# Interface mutations in an antibody Fv designed against an SMI1/KNR4 protein

The target is a bacterial SMI1/KNR4 family protein.

Target sequence: MNLNELQNKLLEMNIPDHAYSLNGGLPNETFCIDKNTDGWKTYYSERGNKKECRVFDSEESACNYFLIWIKRNFRIS

Starting Fv, with heavy (H:) and light (L:) chains each numbered sequentially: VH: QVQLVQSGAEVKKPGASVKVSCKAFGYTFTESSIHWVRQAPGQGLEWVGWILPKSGGTNYAQKFQGRVTMTRDTSISTAYMELSRLRSDDTAVYYCARTNLKNLRFVIWGQGTMVTVSS VL: DIQMTQSPSSVSASVGDRVTIACRASESILNYLNWYQQRPGKAPQLLIYAADTLESGVPSRFSGSGSGTDFTLTINSLQPEDFATYYCQQGLVPPWTFGGGTKLEIK

Computed backbone of the complex, before any changes:
Amino acid sequence: MNLNELQNKLLEMNIPDHAYSLNGGLPNETFCIDKNTDGWKTYYSERGNKKECRVFDSEESACNYFLIWIKRNFRIS
Amino acid sequence: QVQLVQSGAEVKKPGASVKVSCKAFGYTFTESSIHWVRQAPGQGLEWVGWILPKSGGTNYAQKFQGRVTMTRDTSISTAYMELSRLRSDDTAVYYCARTNLKNLRFVIWGQGTMVTVSS
Amino acid sequence: DIQMTQSPSSVSASVGDRVTIACRASESILNYLNWYQQRPGKAPQLLIYAADTLESGVPSRFSGSGSGTDFTLTINSLQPEDFATYYCQQGLVPPWTFGGGTKLEIK
Repeated sequence: MNLNELQNKLLEMNIPDHAYSLNGGLPNETFCIDKNTDGWKTYYSERGNKKECRVFDSEESACNYFLIWIKRNFRIS
Repeated sequence: QVQLVQSGAEVKKPGASVKVSCKAFGYTFTESSIHWVRQAPGQGLEWVGWILPKSGGTNYAQKFQGRVTMTRDTSISTAYMELSRLRSDDTAVYYCARTNLKNLRFVIWGQGTMVTVSS
Repeated sequence: DIQMTQSPSSVSASVGDRVTIACRASESILNYLNWYQQRPGKAPQLLIYAADTLESGVPSRFSGSGSGTDFTLTINSLQPEDFATYYCQQGLVPPWTFGGGTKLEIK
């Protein structure tokens, strides 16, 4: 899936919109996805730190993982 | 036709470096990642890392951090993998592979480059 | 890192046999599981992706099944060209990890 499709799925699942960021940054206690020169990254942002960082070589693989990862943390099947 | 063509076999001494090339044909080189996978004789497949040809961004398996450098030359559609401080257990066939843009699977593989490290 | 375990490590079979190969992931990878065939002296070739979808040009005697952590590759009516080594690989999250392989030998 792409970022637009990911956004739609997060809304359908009623994930609070402040729980995630699809444009990166360091928002507190937030699941983030971002694009950099080294690829697509997923991380949990907490107190100015990036935790559980993973790097993907495509938007699709990052978005697919992000959805699975956030569902696990919100215990959604 | 889409294909990846690799440089020829190499014989090296322990402590040396090797640089393997992988030239892409039949697609836009900058639109797919190039992955490197190795296989020691009689052993399984081991992922080494990837390079994004457009940006030059890389990601390496932890085992190879500090010894591997992946580069590319977009003007000749060629990716490179350099492995330094070679030791005998680096003896393997080194493959380059291209992923499908939508899913992380290795659809097109180079023919492989045998690297032999012996004293 | 997600570890992939294949079994058996080798199997002997005859032309016409049905062969089943197992692959287990150390954590759920949903359906992000790929299968490769490697003939002696050749590069691996993709057989199956997304656990059960045949790559274009792959004979229908090959099939894949499973989800989560447990997966199988099945070859119905084994042919001479099927004697090779088979690898599973997870495609969910880096590092991209492979199973140890299953060598299919002629009996």

All structures and binding effects described here are computed predictions, and none has been measured.

## 1. H:Ser55Arg/H:Leu104Ile/L:Tyr32Ile

The predicted effect of H:Ser55Arg/H:Leu104Ile/L:Tyr32Ile is negative, so the starting Fv remains the working design. There, H:Ser55 hydrogen-bonds to the backbone of target Thr37, L:Tyr32 bonds to target Asn64, and H:Leu104 makes only marginal contact. Removing both hydroxyl groups may be costly, but the mutant cannot be placed reliably.

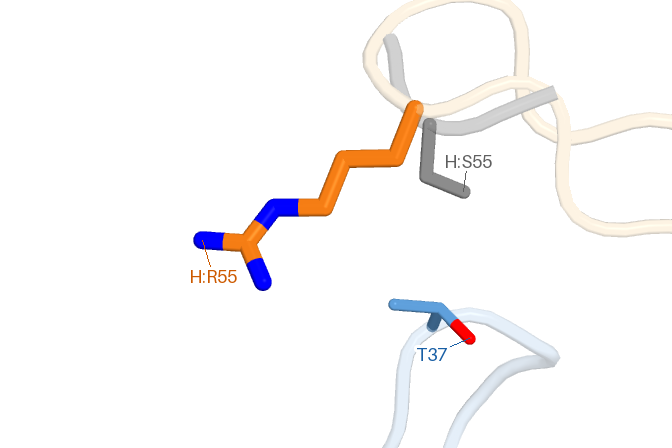
H:Ser55Arg by target Thr37, overlaid on the earlier pose, with the old side chain gray, the new one orange and the target blue. In every panel, a dashed line is a polar contact in that particular model; a bond that most other predictions lack is treated as absent in the text.

## 2. H:Trp50Met

H:Trp50Met has a positive predicted effect and enters the working design. Tryptophan lies against target Val55, Phe56 and Asp57, whereas methionine meets only Asp57. The Fv shifts, giving up contacts with target Thr37 and Glu60 while the backbones of H:Lys54 and H:Ser55 bond to target Asp38. The slimmer, flexible side chain may permit a better seating.

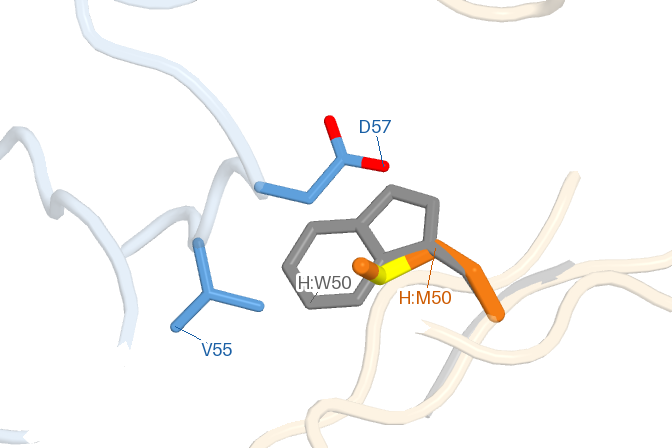
H:Trp50Met by target Val55 and Asp57, with the old binder overlaid on the new pose.

## 3. H:Ser33Ala/L:Gly91Ile/L:Pro94Gly

For H:Ser33Ala/L:Gly91Ile/L:Pro94Gly, the predicted effect is strongly negative. In the working design, H:Ser33 hydrogen-bonds to target Asp57, L:Pro94 rests on target Phe56, and L:Gly91 has no lasting contact. Without a dependable model of the mutant, the lost hydroxyl, added bulk and altered loop flexibility all remain possible causes.

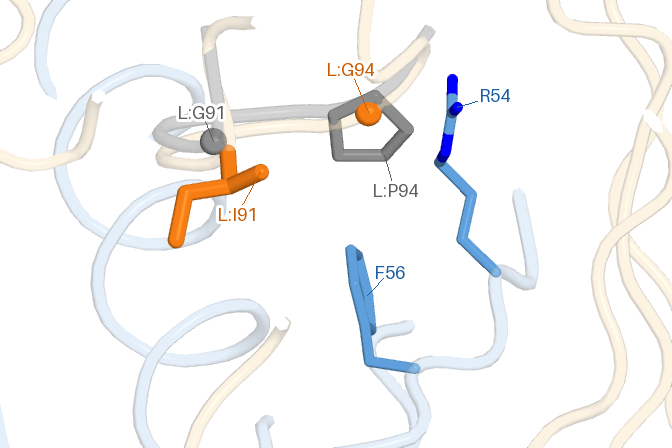
L:Pro94Gly and L:Gly91Ile by target Arg54 and Phe56, overlaid on the earlier pose.

## 4. L:Pro94Trp

L:Pro94Trp gives a strongly negative prediction and no well-defined complex. The compact proline fits against target Phe56, where an indole ring is probably too large.

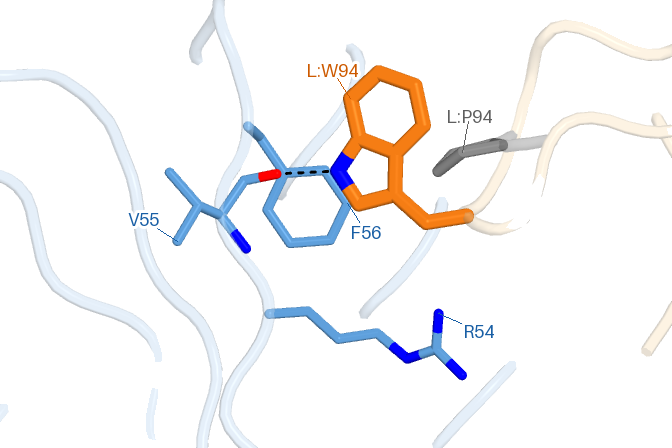
L:Pro94Trp by target Arg54, Val55 and Phe56.

## 5. H:Leu52Val/H:Lys54Arg/H:Gly57Arg

Together, H:Leu52Val/H:Lys54Arg/H:Gly57Arg have a large negative predicted effect. H:Leu52 originally covers target Asp38, Val55 and Asp57, H:Lys54 engages Asp38, and H:Gly57 grazes Val55. Shortening the leucine or crowding the glycine site could spoil this fit, although the new geometry is uncertain.

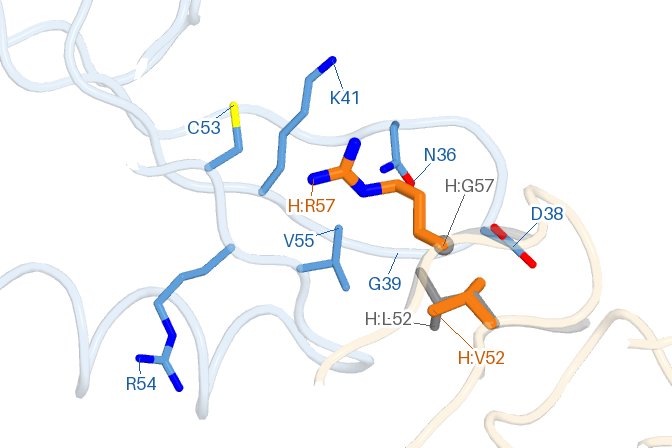
H:Leu52Val and H:Gly57Arg near target Asp38, Arg54 and Val55, overlaid on the earlier pose.

## 6. H:Asn59His

The predicted effect of H:Asn59His is strongly negative. Asparagine hydrogen-bonds to the backbone of target Val55, and the larger imidazole may be unable to match that geometry. No trustworthy pose is available to confirm this.

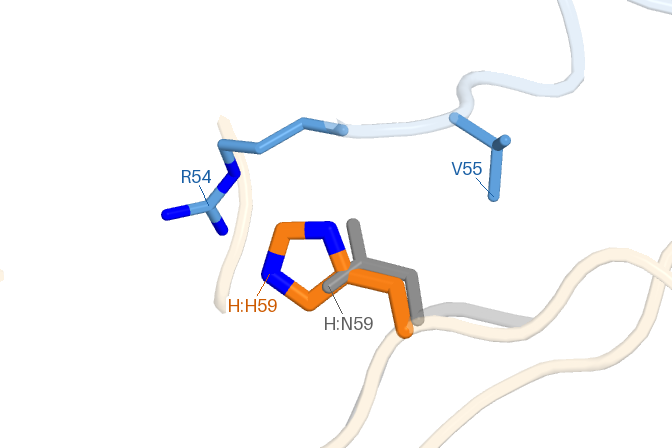
H:Asn59His by target Arg54 and Val55, overlaid on the earlier pose.

## 7. H:Lys54Arg/H:Leu101Ile/L:Leu92Trp

H:Lys54Arg/H:Leu101Ile/L:Leu92Trp is predicted to have a negative effect, with its placement unresolved. Before mutation, H:Lys54 contacts target Asp38, H:Leu101 is peripheral, and L:Leu92 sits against target Asn64 and Ile68. Tryptophan might crowd that helix, but its contribution is not isolated.

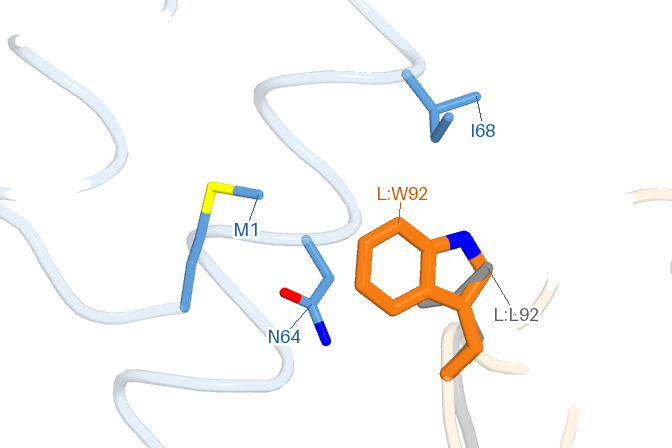
L:Leu92Trp by target Met1, Asn64 and Ile68.

## 8. H:Asn103Arg/H:Leu104Lys/L:Tyr32Glu

A strongly negative effect is predicted for H:Asn103Arg/H:Leu104Lys/L:Tyr32Glu. Both original heavy-chain residues only brush the target, whereas L:Tyr32 hydrogen-bonds to its Glu60, Asn64 and Met1 backbone. Glutamate removes the aromatic ring and could repel target Glu60, though the mutant yields no reliable structure.

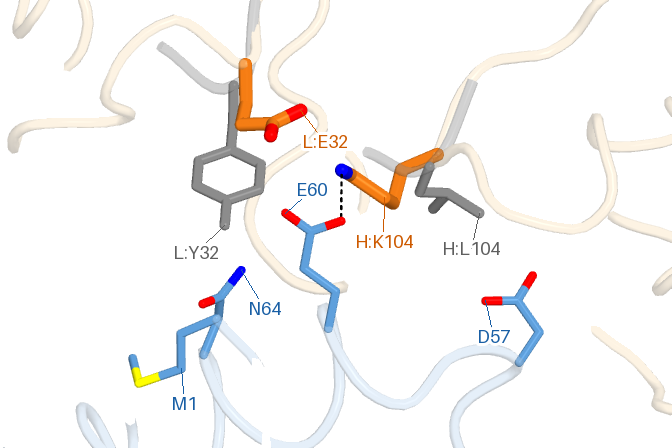
L:Tyr32Glu and H:Leu104Lys by target Met1, Asp57, Glu60 and Asn64.

## 9. H:Thr99Tyr

H:Thr99Tyr is predicted to be roughly neutral and is not adopted. The threonine's hydrogen bond to target Asp57 disappears, as does that from L:Tyr32 to target Asn64. New packing may compensate, with H:Met50 reaching target Val55 and Phe56, and H:Leu104 reaching target Ser61.

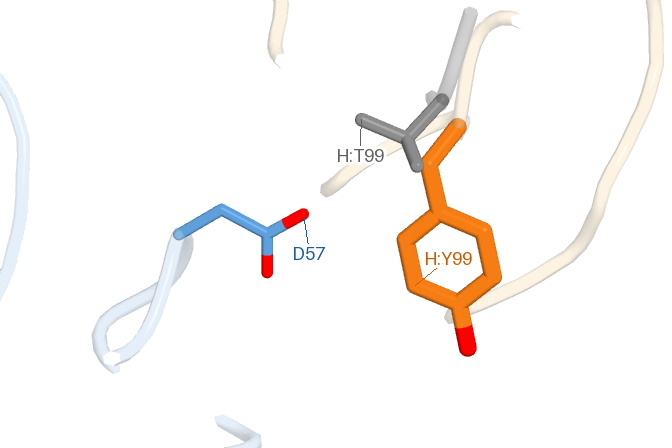
H:Thr99Tyr by target Asp57.

## 10. H:Gly57Ala

H:Gly57Ala leaves the prediction essentially unchanged, and glycine is retained. The methyl group turns a glancing contact with target Val55 into packing, which suggests room for a small side chain but little reward.

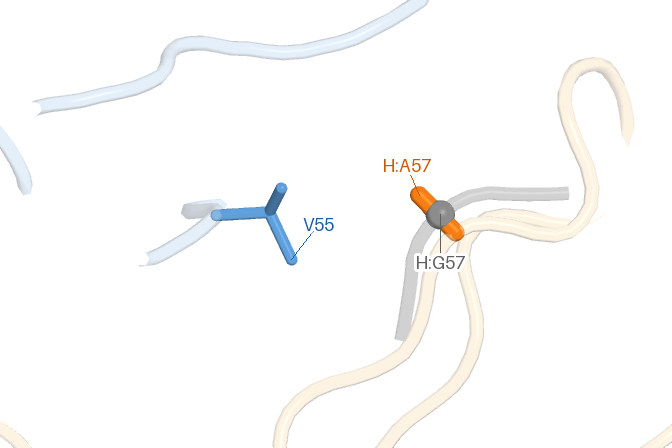
H:Gly57Ala by target Val55.

## 11. H:Ser33Ala/H:Phe106Arg/L:Ser28Asp

The predicted effect of H:Ser33Ala/H:Phe106Arg/L:Ser28Asp is positive, and all three mutations are carried forward. H:Ala33 still touches target Asp57 without the serine's hydrogen bond, L:Asp28 gains contact with target Ile68, and H:Arg106, like the phenylalanine, makes no persistent contact.

The Fv shifts, returning H:Ser55 to target Thr37 and H:Met50 to target Val55, while H:Lys54 leaves target Asp38 and H:Leu52 leaves target Asp57. No single mutation can be credited.

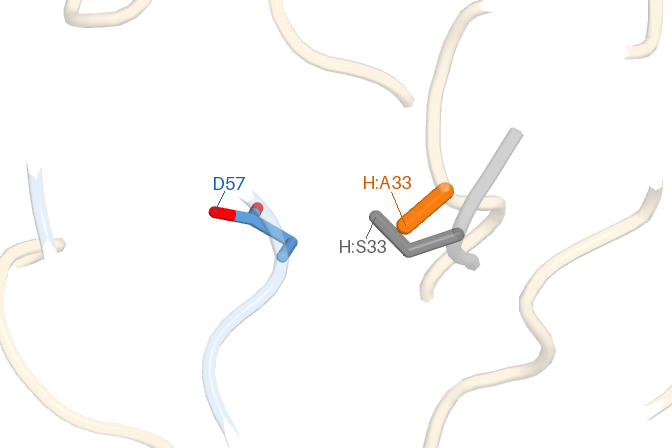
H:Ser33Ala by target Asp57.

## 12. L:Pro95Ser

L:Pro95Ser has a negative predicted effect. Neither residue holds a contact with the target, yet H:Leu52 loses its packing against target Asp38, and H:Ser55 against target Thr37. The proline may act indirectly by constraining the shape of CDR-L3.

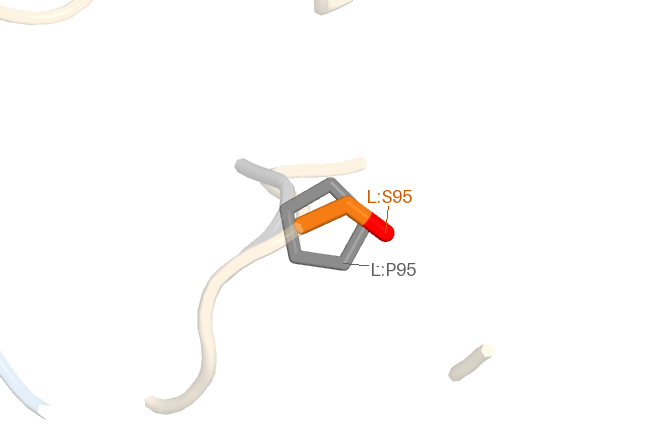
L:Pro95Ser, with no target residue near enough to draw.

## 13. L:Val93Ile

With L:Val93Ile, the prediction is strongly negative and the binding mode uncertain. Valine nestles among target Arg54, Phe56 and Tyr65, a site that seems too tight for even one more carbon.

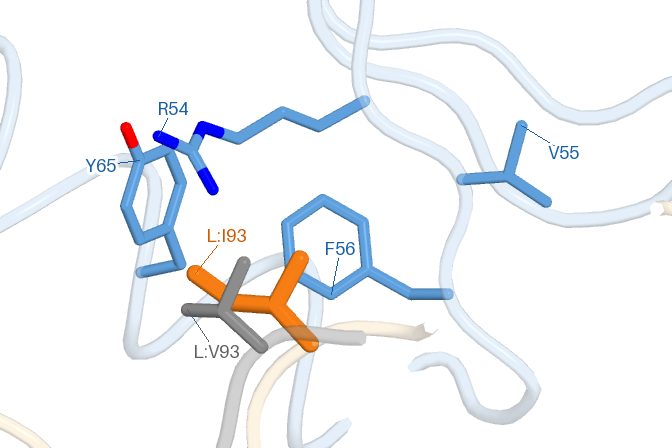
L:Val93Ile by target Arg54, Val55, Phe56 and Tyr65.

## 14. L:Glu27Pro

A negative effect is predicted for L:Glu27Pro. Glutamate forms a salt bridge with target Arg72, which proline scarcely reaches, and H:Met50 also loses contact with target Val55. Either the missing charge or the constrained backbone could be responsible.

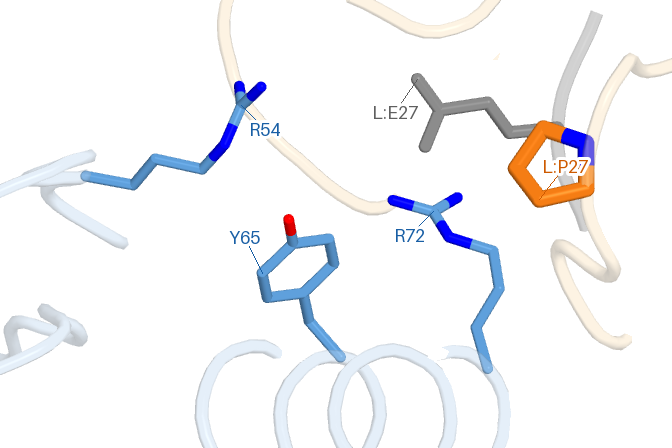
L:Glu27Pro by target Arg54, Tyr65 and Arg72.

## 15. L:Pro94Gly

L:Pro94Gly has a strongly positive predicted effect and joins the working design. Proline's packing against target Phe56 gives way to a main-chain hydrogen bond with the backbone of target Val55. Glycine offers flexibility and an amide hydrogen that proline lacks, which probably lets the loop pair with this strand.

H:His35 also gains packing against target Asp57, while L:Glu27 pairs with target Arg54 in place of Arg72. In hindsight, L:Gly91Ile is the likeliest liability in mutant 3, although the backgrounds differ.

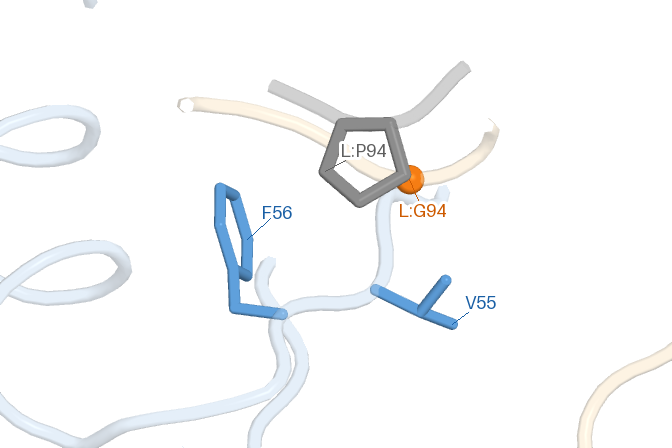
L:Pro94Gly by target Val55 and Phe56.

## 16. L:Pro95Ser

Repeated beside L:Gly94, L:Pro95Ser has a strongly negative predicted effect. Serine adds a hydrogen bond to target Arg54, but the Fv moves: H:His35 loses target Asp57, and H:Leu52 slides from target Asp38 onto Val55, Phe56 and Asp57. Without either proline, the loop may be too loose to orient the binder.

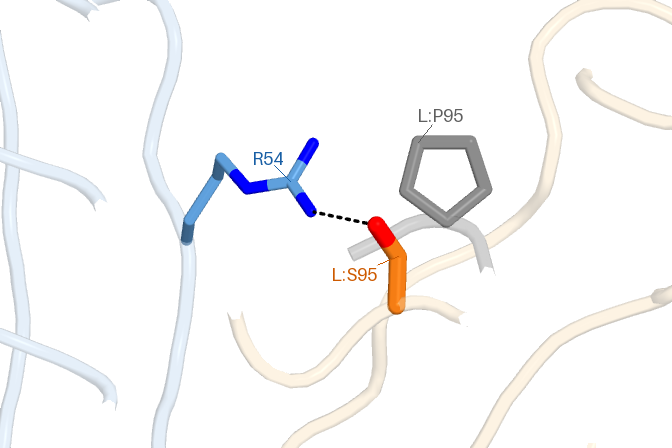
L:Pro95Ser by target Arg54, with the old binder overlaid on the new pose.

## 17. H:Leu104Gly/H:Arg105Tyr/L:Pro95Ser

The prediction for H:Leu104Gly/H:Arg105Tyr/L:Pro95Ser is strongly negative. Target Glu60 loses both the packing of H:Leu104 and the salt bridge from H:Arg105, while L:Ser95 only skims target Arg54. H:Leu52 moves as in mutant 16, so the serine could account for much of the loss.

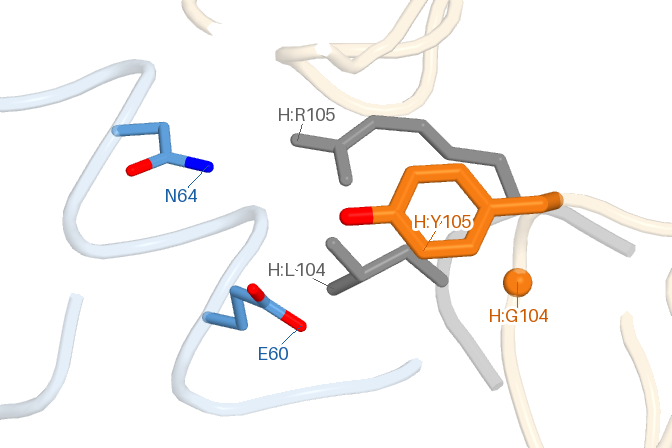
H:Arg105Tyr and H:Leu104Gly by target Glu60 and Asn64.

## 18. H:Arg105Tyr/L:Asn31Arg/L:Pro95Ser

H:Arg105Tyr/L:Asn31Arg/L:Pro95Ser also has a large negative predicted effect. Tyrosine replaces the salt bridge to target Glu60 with a hydrogen bond, L:Arg31 gains no stable contact, and L:Ser95 hardly meets target Arg54. The Fv again shifts, separating H:His35 from target Asp57, which points toward the shared L:Pro95Ser without excluding the other mutations.

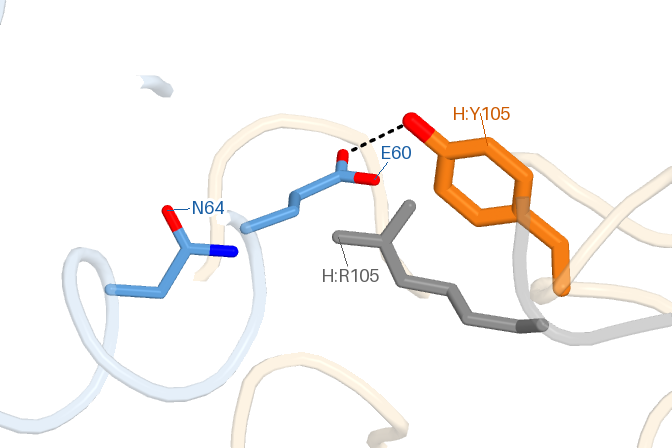
H:Arg105Tyr by target Glu60 and Asn64.

## The final design and the target's preferences

Mutant 15 is the best design, with predicted binding far better than that of the starting Fv. It carries H:Ser33Ala/H:Trp50Met/H:Phe106Arg/L:Ser28Asp/L:Pro94Gly.

Final sequence: VH: QVQLVQSGAEVKKPGASVKVSCKAFGYTFTESAIHWVRQAPGQGLEWVGMILPKSGGTNYAQKFQGRVTMTRDTSISTAYMELSRLRSDDTAVYYCARTNLKNLRRVIWGQGTMVTVSS VL: DIQMTQSPSSVSASVGDRVTIACRASEDILNYLNWYQQRPGKAPQLLIYAADTLESGVPSRFSGSGSGTDFTLTINSLQPEDFATYYCQQGLVGPWTFGGGTKLEIK

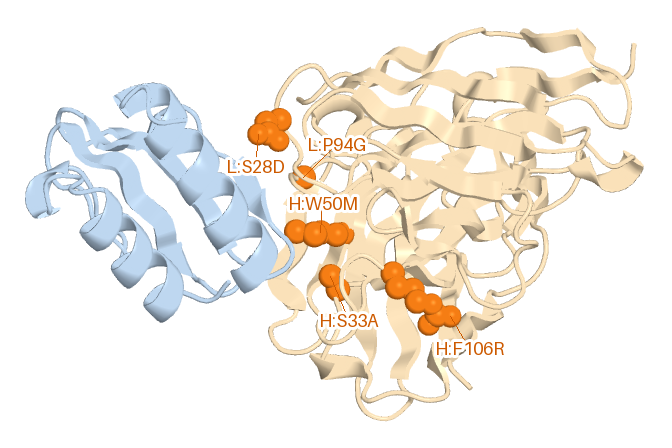
The final complex, with the target pale blue, the binder pale orange and the mutated side chains as orange spheres.

Along the target's Arg54–Phe56 strand, the predictions favor a compact CDR-L3, with L:Val93 for close packing, L:Gly94 for backbone pairing and L:Pro95, presumably, for loop shape. At target Asp57, they favor hydrogen-bonding partners such as H:His35 and H:Thr99, flanked by small H:Ala33 and flexible H:Met50. The target's Thr37–Asp38 loop is met by aliphatic H:Leu52 and the short polar residues H:Ser55 and H:Asn59.

On the target helix, L:Tyr32 bonds to Glu60 and Asn64, H:Arg105 complements the charge of Glu60, and L:Leu30 and L:Leu92 supply hydrophobic packing, although none of these binder positions is tested alone. An acidic L:Glu27 suits the nearby target arginines.

The predictions disfavor extra bulk at L:Val93, L:Gly94 or H:Asn59, proline in place of L:Glu27, and serine in place of L:Pro95, even where that serine adds a hydrogen bond.